Side-chain replacements in a nanobody designed against a Dysgonomonas phosphohydrolase

The target was a metal-dependent HD superfamily phosphohydrolase from Dysgonomonas, with the sequence: MLKQLFTELVSNYSADNKLSVRLWNEIEINYRDAGRYYHDLNHIRKMYDELSQVKDQTEDWDAMLFALFYHDIIYHTKRMDNESESALLAAKRLNEIQHFQKDRINRCSVHILATKGHHKSLDNDTNLFIDADLSILGSESDVYKQYIKDIRREYFIYSDKEYAYGRKKALSNFLNMKQIFKTPHFLSRYEDQARKNIQEELDLLAV

The starting nanobody, numbered sequentially along its chain, was: EVQLVESGGGVVQPGGSLRLSCVASRINIEDSLIAWYRQTPGNQRDWLATILFFGIAFYADSVKGRFTVSRDNAKNTVYLQMNSLRPEDTALYYCRDDLDSYWGQGTLVTVSS

The two are predicted to dock like this:
Amino acid sequence: MLKQLFTELVSNYSADNKLSVRLWNEIEINYRDAGRYYHDLNHIRKMYDELSQVKDQTEDWDAMLFALFYHDIIYHTKRMDNESESALLAAKRLNEIQHFQKDRINRCSVHILATKGHHKSLDNDTNLFIDADLSILGSESDVYKQYIKDIRREYFIYSDKEYAYGRKKALSNFLNMKQIFKTPHFLSRYEDQARKNIQEELDLLAV
Amino acid sequence: EVQLVESGGGVVQPGGSLRLSCVASRINIEDSLIAWYRQTPGNQRDWLATILFFGIAFYADSVKGRFTVSRDNAKNTVYLQMNSLRPEDTALYYCRDDLDSYWGQGTLVTVSS
């Protein structure tokens, strides 16, 4: 249960039950917003499951979890600054948690910002975070096809031509990377299937 | 009360540079999130850059590579270094304390072609 996970996480750093409830309500309202078909609480749960498999490789697990809950909290399909807005909101809200140190808050914001471009970082925790965020790309074909539909639905405001242009560009950027996934666990598990899924989608968009 | 005072605006030719300053009082900038915004007439304020705790900074795509934010803790001042200025950079520039939601008064930058 994501609510329980988050409220227990906050309780490690603050005894203020009203704070943990208020922060969770803000998270829940945003991820349940109308128009979120992929970037909802199911995405958070799936990404949590992926990160949990590599928990023993993380330096700061609690910072990873805070970053997880906040990384898509601001999501508007016409905006180019969602990751920056999410990182800023995370920093503001985590600063309200009395005993969560500011250097760890900064680390959360860096994880969130990295989800804009998914480029390799010097911070291994950041690499694990962005790999988990991209794991959907390496999913089985039926799961990937549903993800494609969900993303198209979120971008309903764009015509098919506009959407295809932007989607082709984003997918091509991933294929041009030497490695889509930066860390051994995600690379070995997802890289080959991700490249297949992306190429198949690009072939459909070219027609 | 918290006070943020911007300075360093002026008129510059395209391709030129300016450095804006944001002097804070009644807060320590080390303990806050200070951001730069700009506003053209008839438009909302656009976020440009934020400096996080301990000096990590990030930028809007429109200014990345051209603008740099920095700070001097001893002077309680945040700077915006603007290079390769373009006519579309003409705006009123604000700094903001994002934690307390307090705005400065703004400084005007004009890039004349």

All structures and binding effects were predicted by computation, and none was measured experimentally.

The first step made the replacement I56R in the binder's CDR2, and predicted affinity fell. The isoleucine had rested against target V110, whereas the arginine variant could not be placed reliably on the target. A long, charged side chain was probably a poor partner for this nonpolar spot, and the starting design was kept.

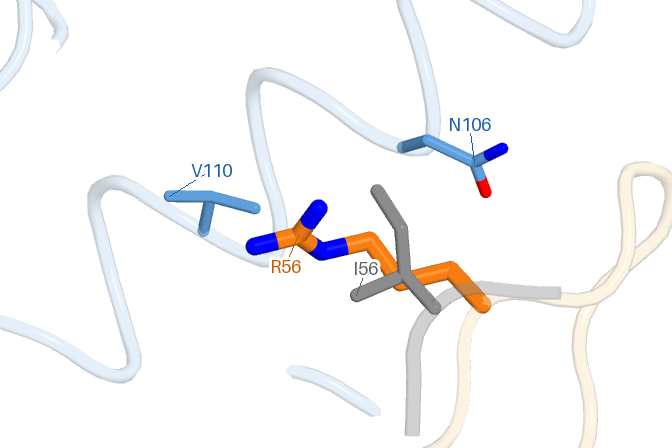
I56R beside target N106 and V110, with the old side chain in gray, the new one in orange and target residues in blue. In every panel, a dashed line is a polar contact in that particular model; the text follows the consensus of the predictions, so the two can differ.

With I56L at the same position, predicted affinity rose sharply. Leucine preserved the contact with target V110 and also reached N106. Nearby, binder W47 gained target L88 and binder F58 exchanged S84 for S109, although binder L52 lost N106. Leucine is as hydrophobic as isoleucine but branches farther from the backbone, a shape that seemingly fitted this helix better. The variant became the best design so far.

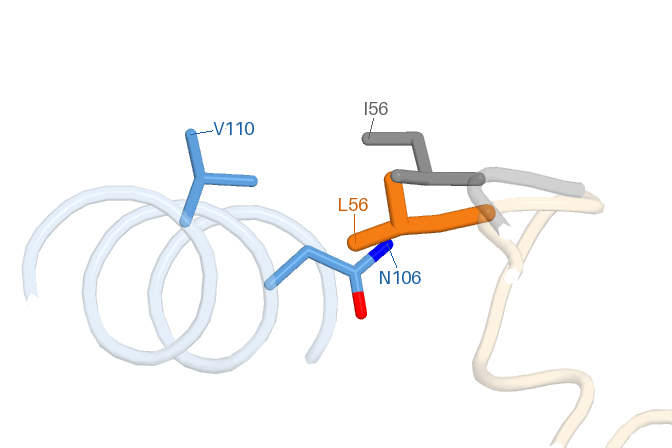
I56L with target N106 and V110.

Next came D98Y in CDR3, which decreased predicted affinity. The aspartate had formed a backbone hydrogen bond to target K92; the tyrosine instead lay against L88, L89 and K92. Meanwhile, binder W47 lost target L88, and binder D61 lost its salt bridge to target K116. These losses may have outweighed the new packing, and the replacement was set aside.

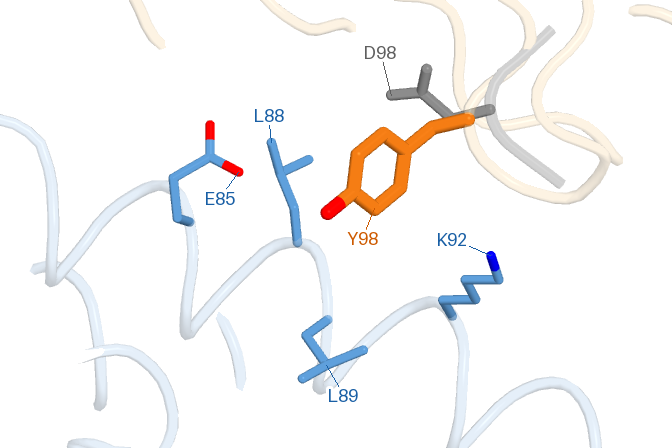
D98Y with target E85, L88, L89 and K92.

Predicted affinity was essentially unchanged by F58I in CDR2. The phenylalanine had spanned target A87, L88, S109, V110 and L113, while the smaller isoleucine met S84, L88 and L113. Hydrophobic contact with the two leucines apparently sufficed here without an aromatic ring. The I56L design remained the best so far.

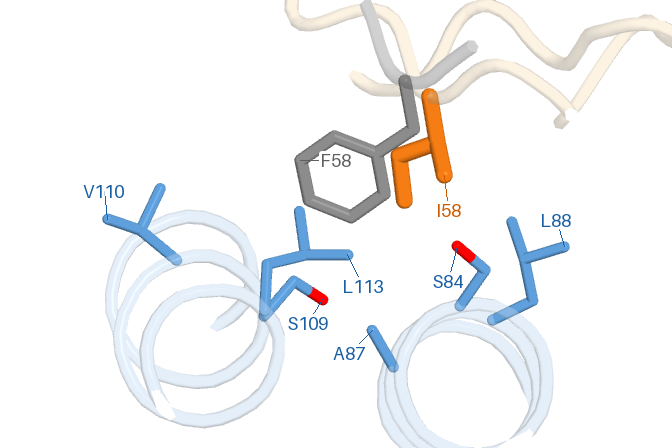
F58I with target S84, A87, L88, S109, V110 and L113.

The following step combined L52F, F54G and F58L, all in CDR2, and predicted affinity fell steeply. The original residues had touched, respectively, target L88, the K102 and D103 pair, and the patch around L113. No dependable binding arrangement emerged for the variant, which was discarded. Added bulk at 52, the missing side chain at 54 and the altered shape at 58 could each have contributed.

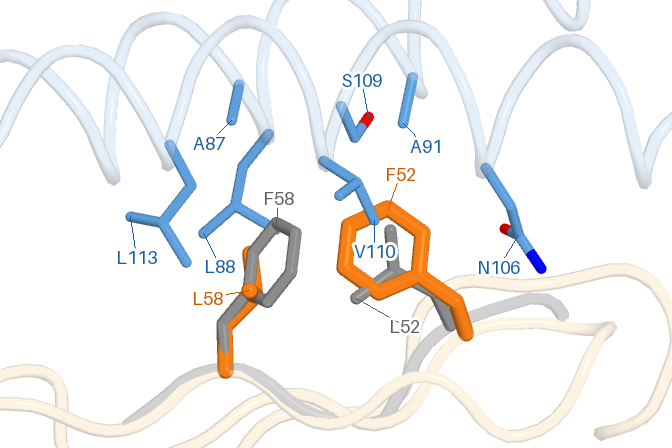
F58L and L52F, overlaid on the earlier design's pose, with target A87, L88, A91, N106, S109, V110 and L113.

F53V, also in CDR2, brought a large decrease in predicted affinity. The phenylalanine had nestled among target N95, K102, I105 and N106, with its backbone hydrogen-bonded to N106. With valine, the position of the binder became uncertain. The short side chain presumably could not fill the space occupied by the ring, so F53 stayed.

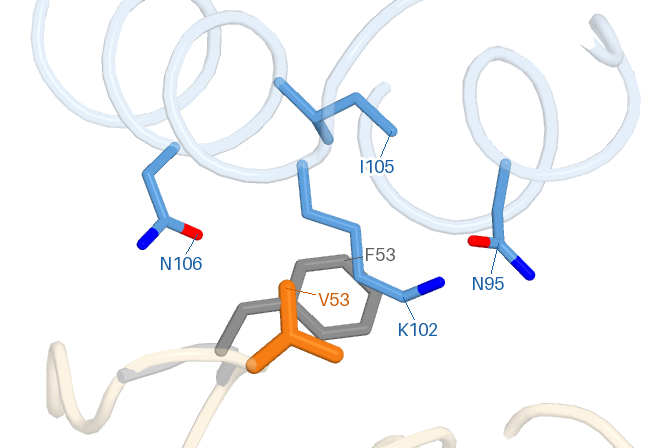
F53V, overlaid on the earlier design's pose, with target N95, K102, I105 and N106.

When F58L was made alone, predicted affinity fell markedly. Leucine retained target A87, L88 and L113 but gave up S109 and V110. Binder F53 and L56 both lost packing against target N106 and binder W47 lost S84, despite new contacts from binder L56 to L113 and binder D61 to M80. Smaller size could not be the whole explanation, since isoleucine had been tolerated; the shape of leucine may have unsettled its neighbours. The replacement was not kept.

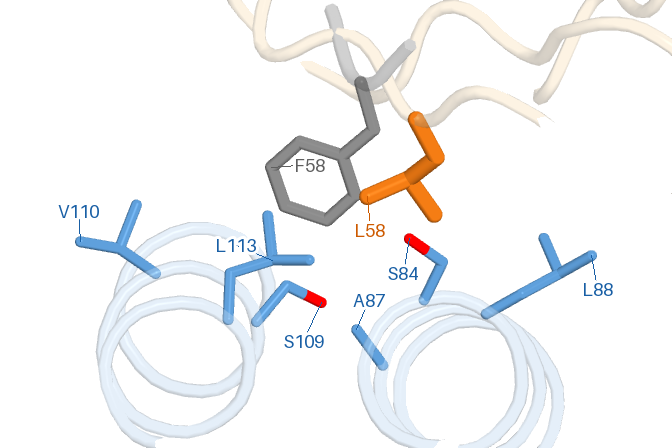
F58L with target S84, A87, L88, S109, V110 and L113.

A further step joined I34M in CDR1 with F58I and D98Y, and predicted affinity increased. Neither residue at binder position 34 made lasting contact with the target. I58 retained only L113 from the phenylalanine's patch. Y98 traded the aspartate's bond to target K92 for packing along L88, L89 and K92 and a hydrogen bond to the L89 backbone. In the framework, binder Y37 gained a hydrogen bond to target E85, and W47 moved from target L88 to L113. Binder L52 regained N106, while L56 lost V110 and D61 lost K116.

Since neither F58I nor D98Y had helped alone and I34M was never tested separately, the gain could not be assigned to any one replacement. All three were carried forward in the new best design so far.

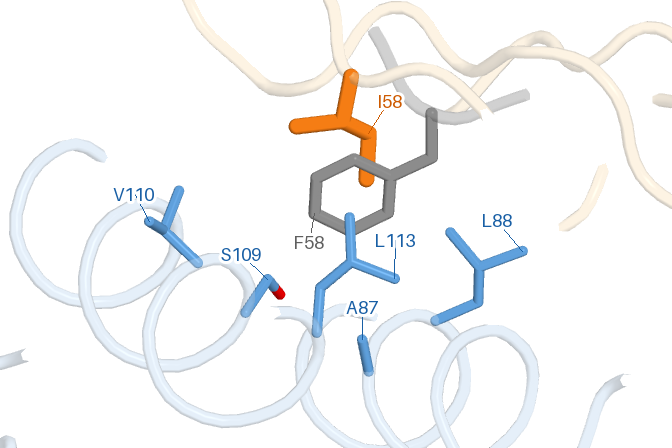
F58I with target A87, L88, S109, V110 and L113.

Predicted affinity rose with F54L in CDR2. Leucine lay against target K102 and D103 just as phenylalanine had, and the adjacent binder F53 gained a contact with target A91. A smaller nonpolar group may have covered the carbon atoms of these charged residues adequately while letting F53 settle more closely. This replacement was retained.

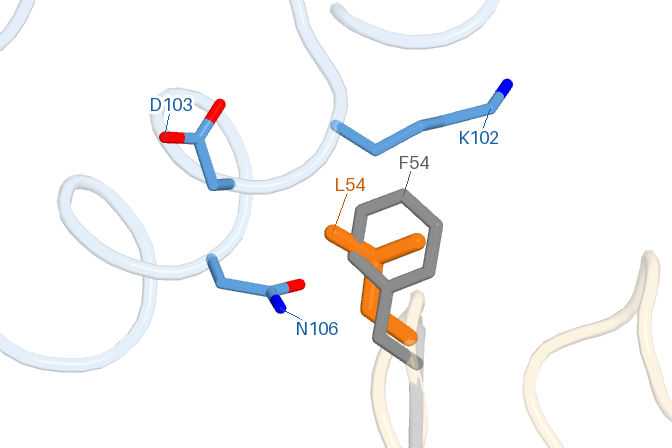
F54L with target K102, D103 and N106.

The combination of I29V in CDR1 with Y98E and S101D in CDR3 produced a large fall in predicted affinity. Binder position 29 had no persistent target contact in either form, and position 101 lost its marginal contact with target K92. E98 formed a salt bridge with K92 but relinquished L88 and L89. Binder D31 gained a salt bridge to target K102, while the bond from binder Y37 to target E85 disappeared. Exposed ion pairs may have been poor compensation for nonpolar packing, though the three effects could not be separated. None was kept.

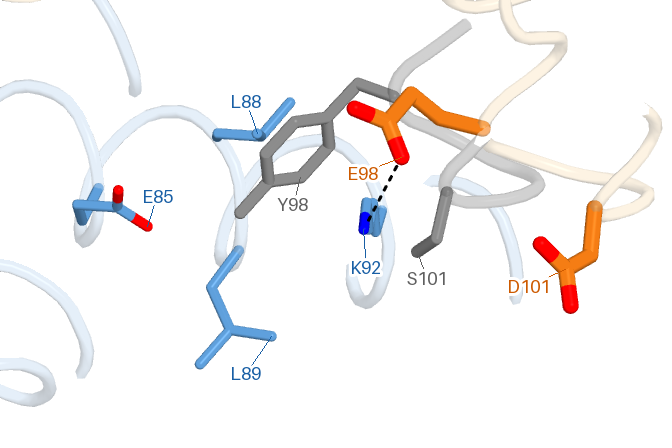
Y98E and S101D with target E85, L88, L89 and K92.

After F53I, predicted affinity decreased sharply. The phenylalanine had by then been packing against target A91, N95, K102 and I105, with its backbone bond to N106 intact, but the isoleucine variant yielded no trustworthy placement. As with valine, hydrophobicity alone seemed insufficient at this site, and F53 was retained.

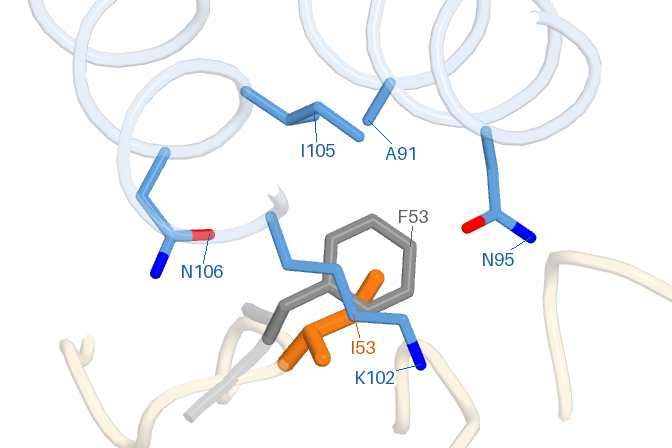
F53I, with target A91, N95, K102, I105 and N106.

The replacement F53W lowered predicted affinity greatly. Tryptophan kept the same four packing partners and the backbone bond to target N106, and the only loss was between binder L52 and target S109. The contacts therefore did not explain the size of the fall. Together with the valine and isoleucine results, it suggested a site closely matched to phenylalanine, which again stayed.

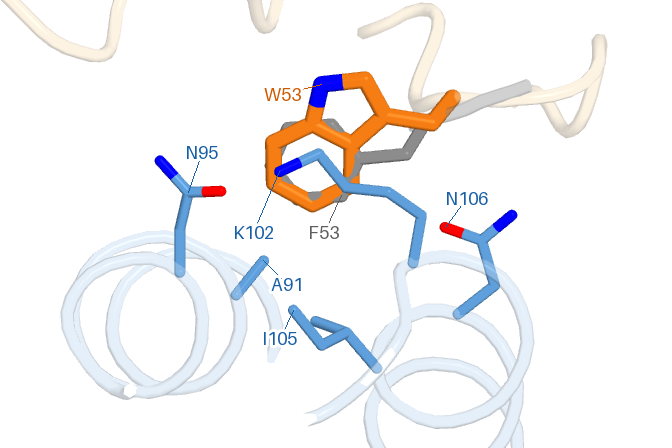
F53W with target A91, N95, K102, I105 and N106.

Y98N in CDR3 led to a decrease in predicted affinity. Asparagine only grazed target L88 and K92, losing the tyrosine's packing and its hydrogen bond to the L89 backbone. Y98 was kept: its ring appeared useful in this design, even though introducing it alone into an earlier one had been unfavorable.

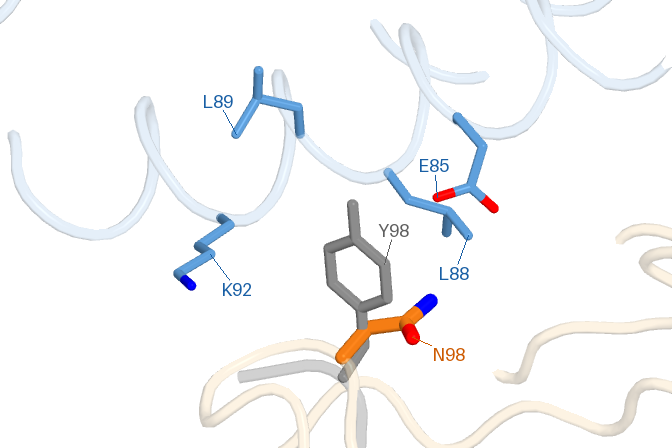
Y98N with target E85, L88, L89 and K92.

At the neighbouring CDR3 position, L99Y left predicted affinity about level. Both residues packed against target K92 and bonded to it through the backbone, and tyrosine added a hydrogen bond to N95. Binder L33 also reached target K92, and binder Q44 bonded to the backbone of target K78. New polar contacts may merely have replaced bonds to water, and L99 remained.

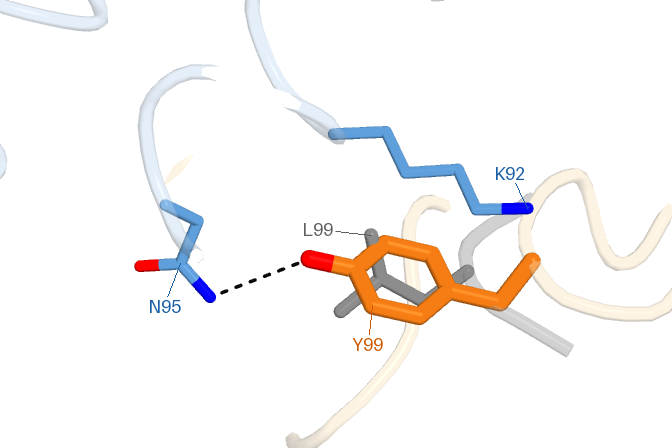
L99Y with target K92 and N95.

When L54N and I58L in CDR2 were made together with Y98E, predicted affinity fell substantially. The binder shifted on the target. N54 left K102 and D103 for N106, L58 added A87 and L88 to its L113 contact, and E98 again exchanged L88 and L89 for a salt bridge with K92. Binder Y37, W47 and L52 lost target E85, L113 and N106, respectively, while binder D31 and D61 found new contacts. Making two packing residues polar may have contributed, as may leucine at 58, but no single cause was isolated.

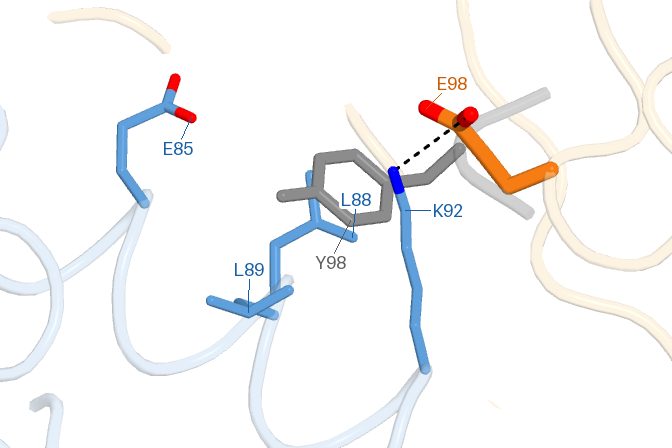
Y98E with target E85, L88, L89 and K92.

The best design overall was thus the one obtained with F54L. It carried I34M, F54L, I56L, F58I and D98Y, had a confidently modelled interface, and showed a large increase in predicted affinity over the start.

Its sequence was: EVQLVESGGGVVQPGGSLRLSCVASRINIEDSLMAWYRQTPGNQRDWLATILFLGLAIYADSVKGRFTVSRDNAKNTVYLQMNSLRPEDTALYYCRDYLDSYWGQGTLVTVSS

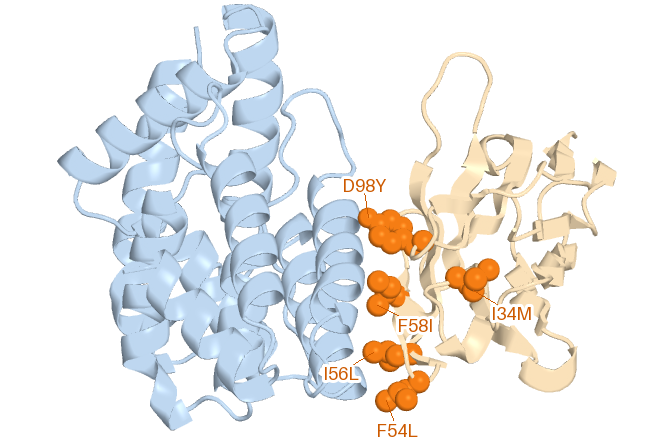
The final complex, with the target in pale blue, the binder in pale orange and side chains differing from the start as orange spheres.

Overall, the predictions favored closely fitted nonpolar side chains against this helical surface, chiefly from CDR2. Binder position 53 called for phenylalanine among target A91, N95, K102 and I105, with a backbone bond to N106. Leucine was preferred at 54, against target K102 and D103, and at 56, beside N106. Position 58 accepted phenylalanine or isoleucine against target L113. Tyrosine at 98 suited target L88, L89 and K92 once M34 and I58 were present, while position 99 took leucine or tyrosine. Binder L33, T50 and L52 and the framework residues Y37 and W47 completed the interface.

The predictions argued against valine, isoleucine or tryptophan at 53, arginine at 56, leucine at 58 and asparagine at 98 in place of the established tyrosine. Combinations that gave up packing at 98 for a salt bridge also fared poorly, and additional contacts alone did not ensure higher predicted affinity.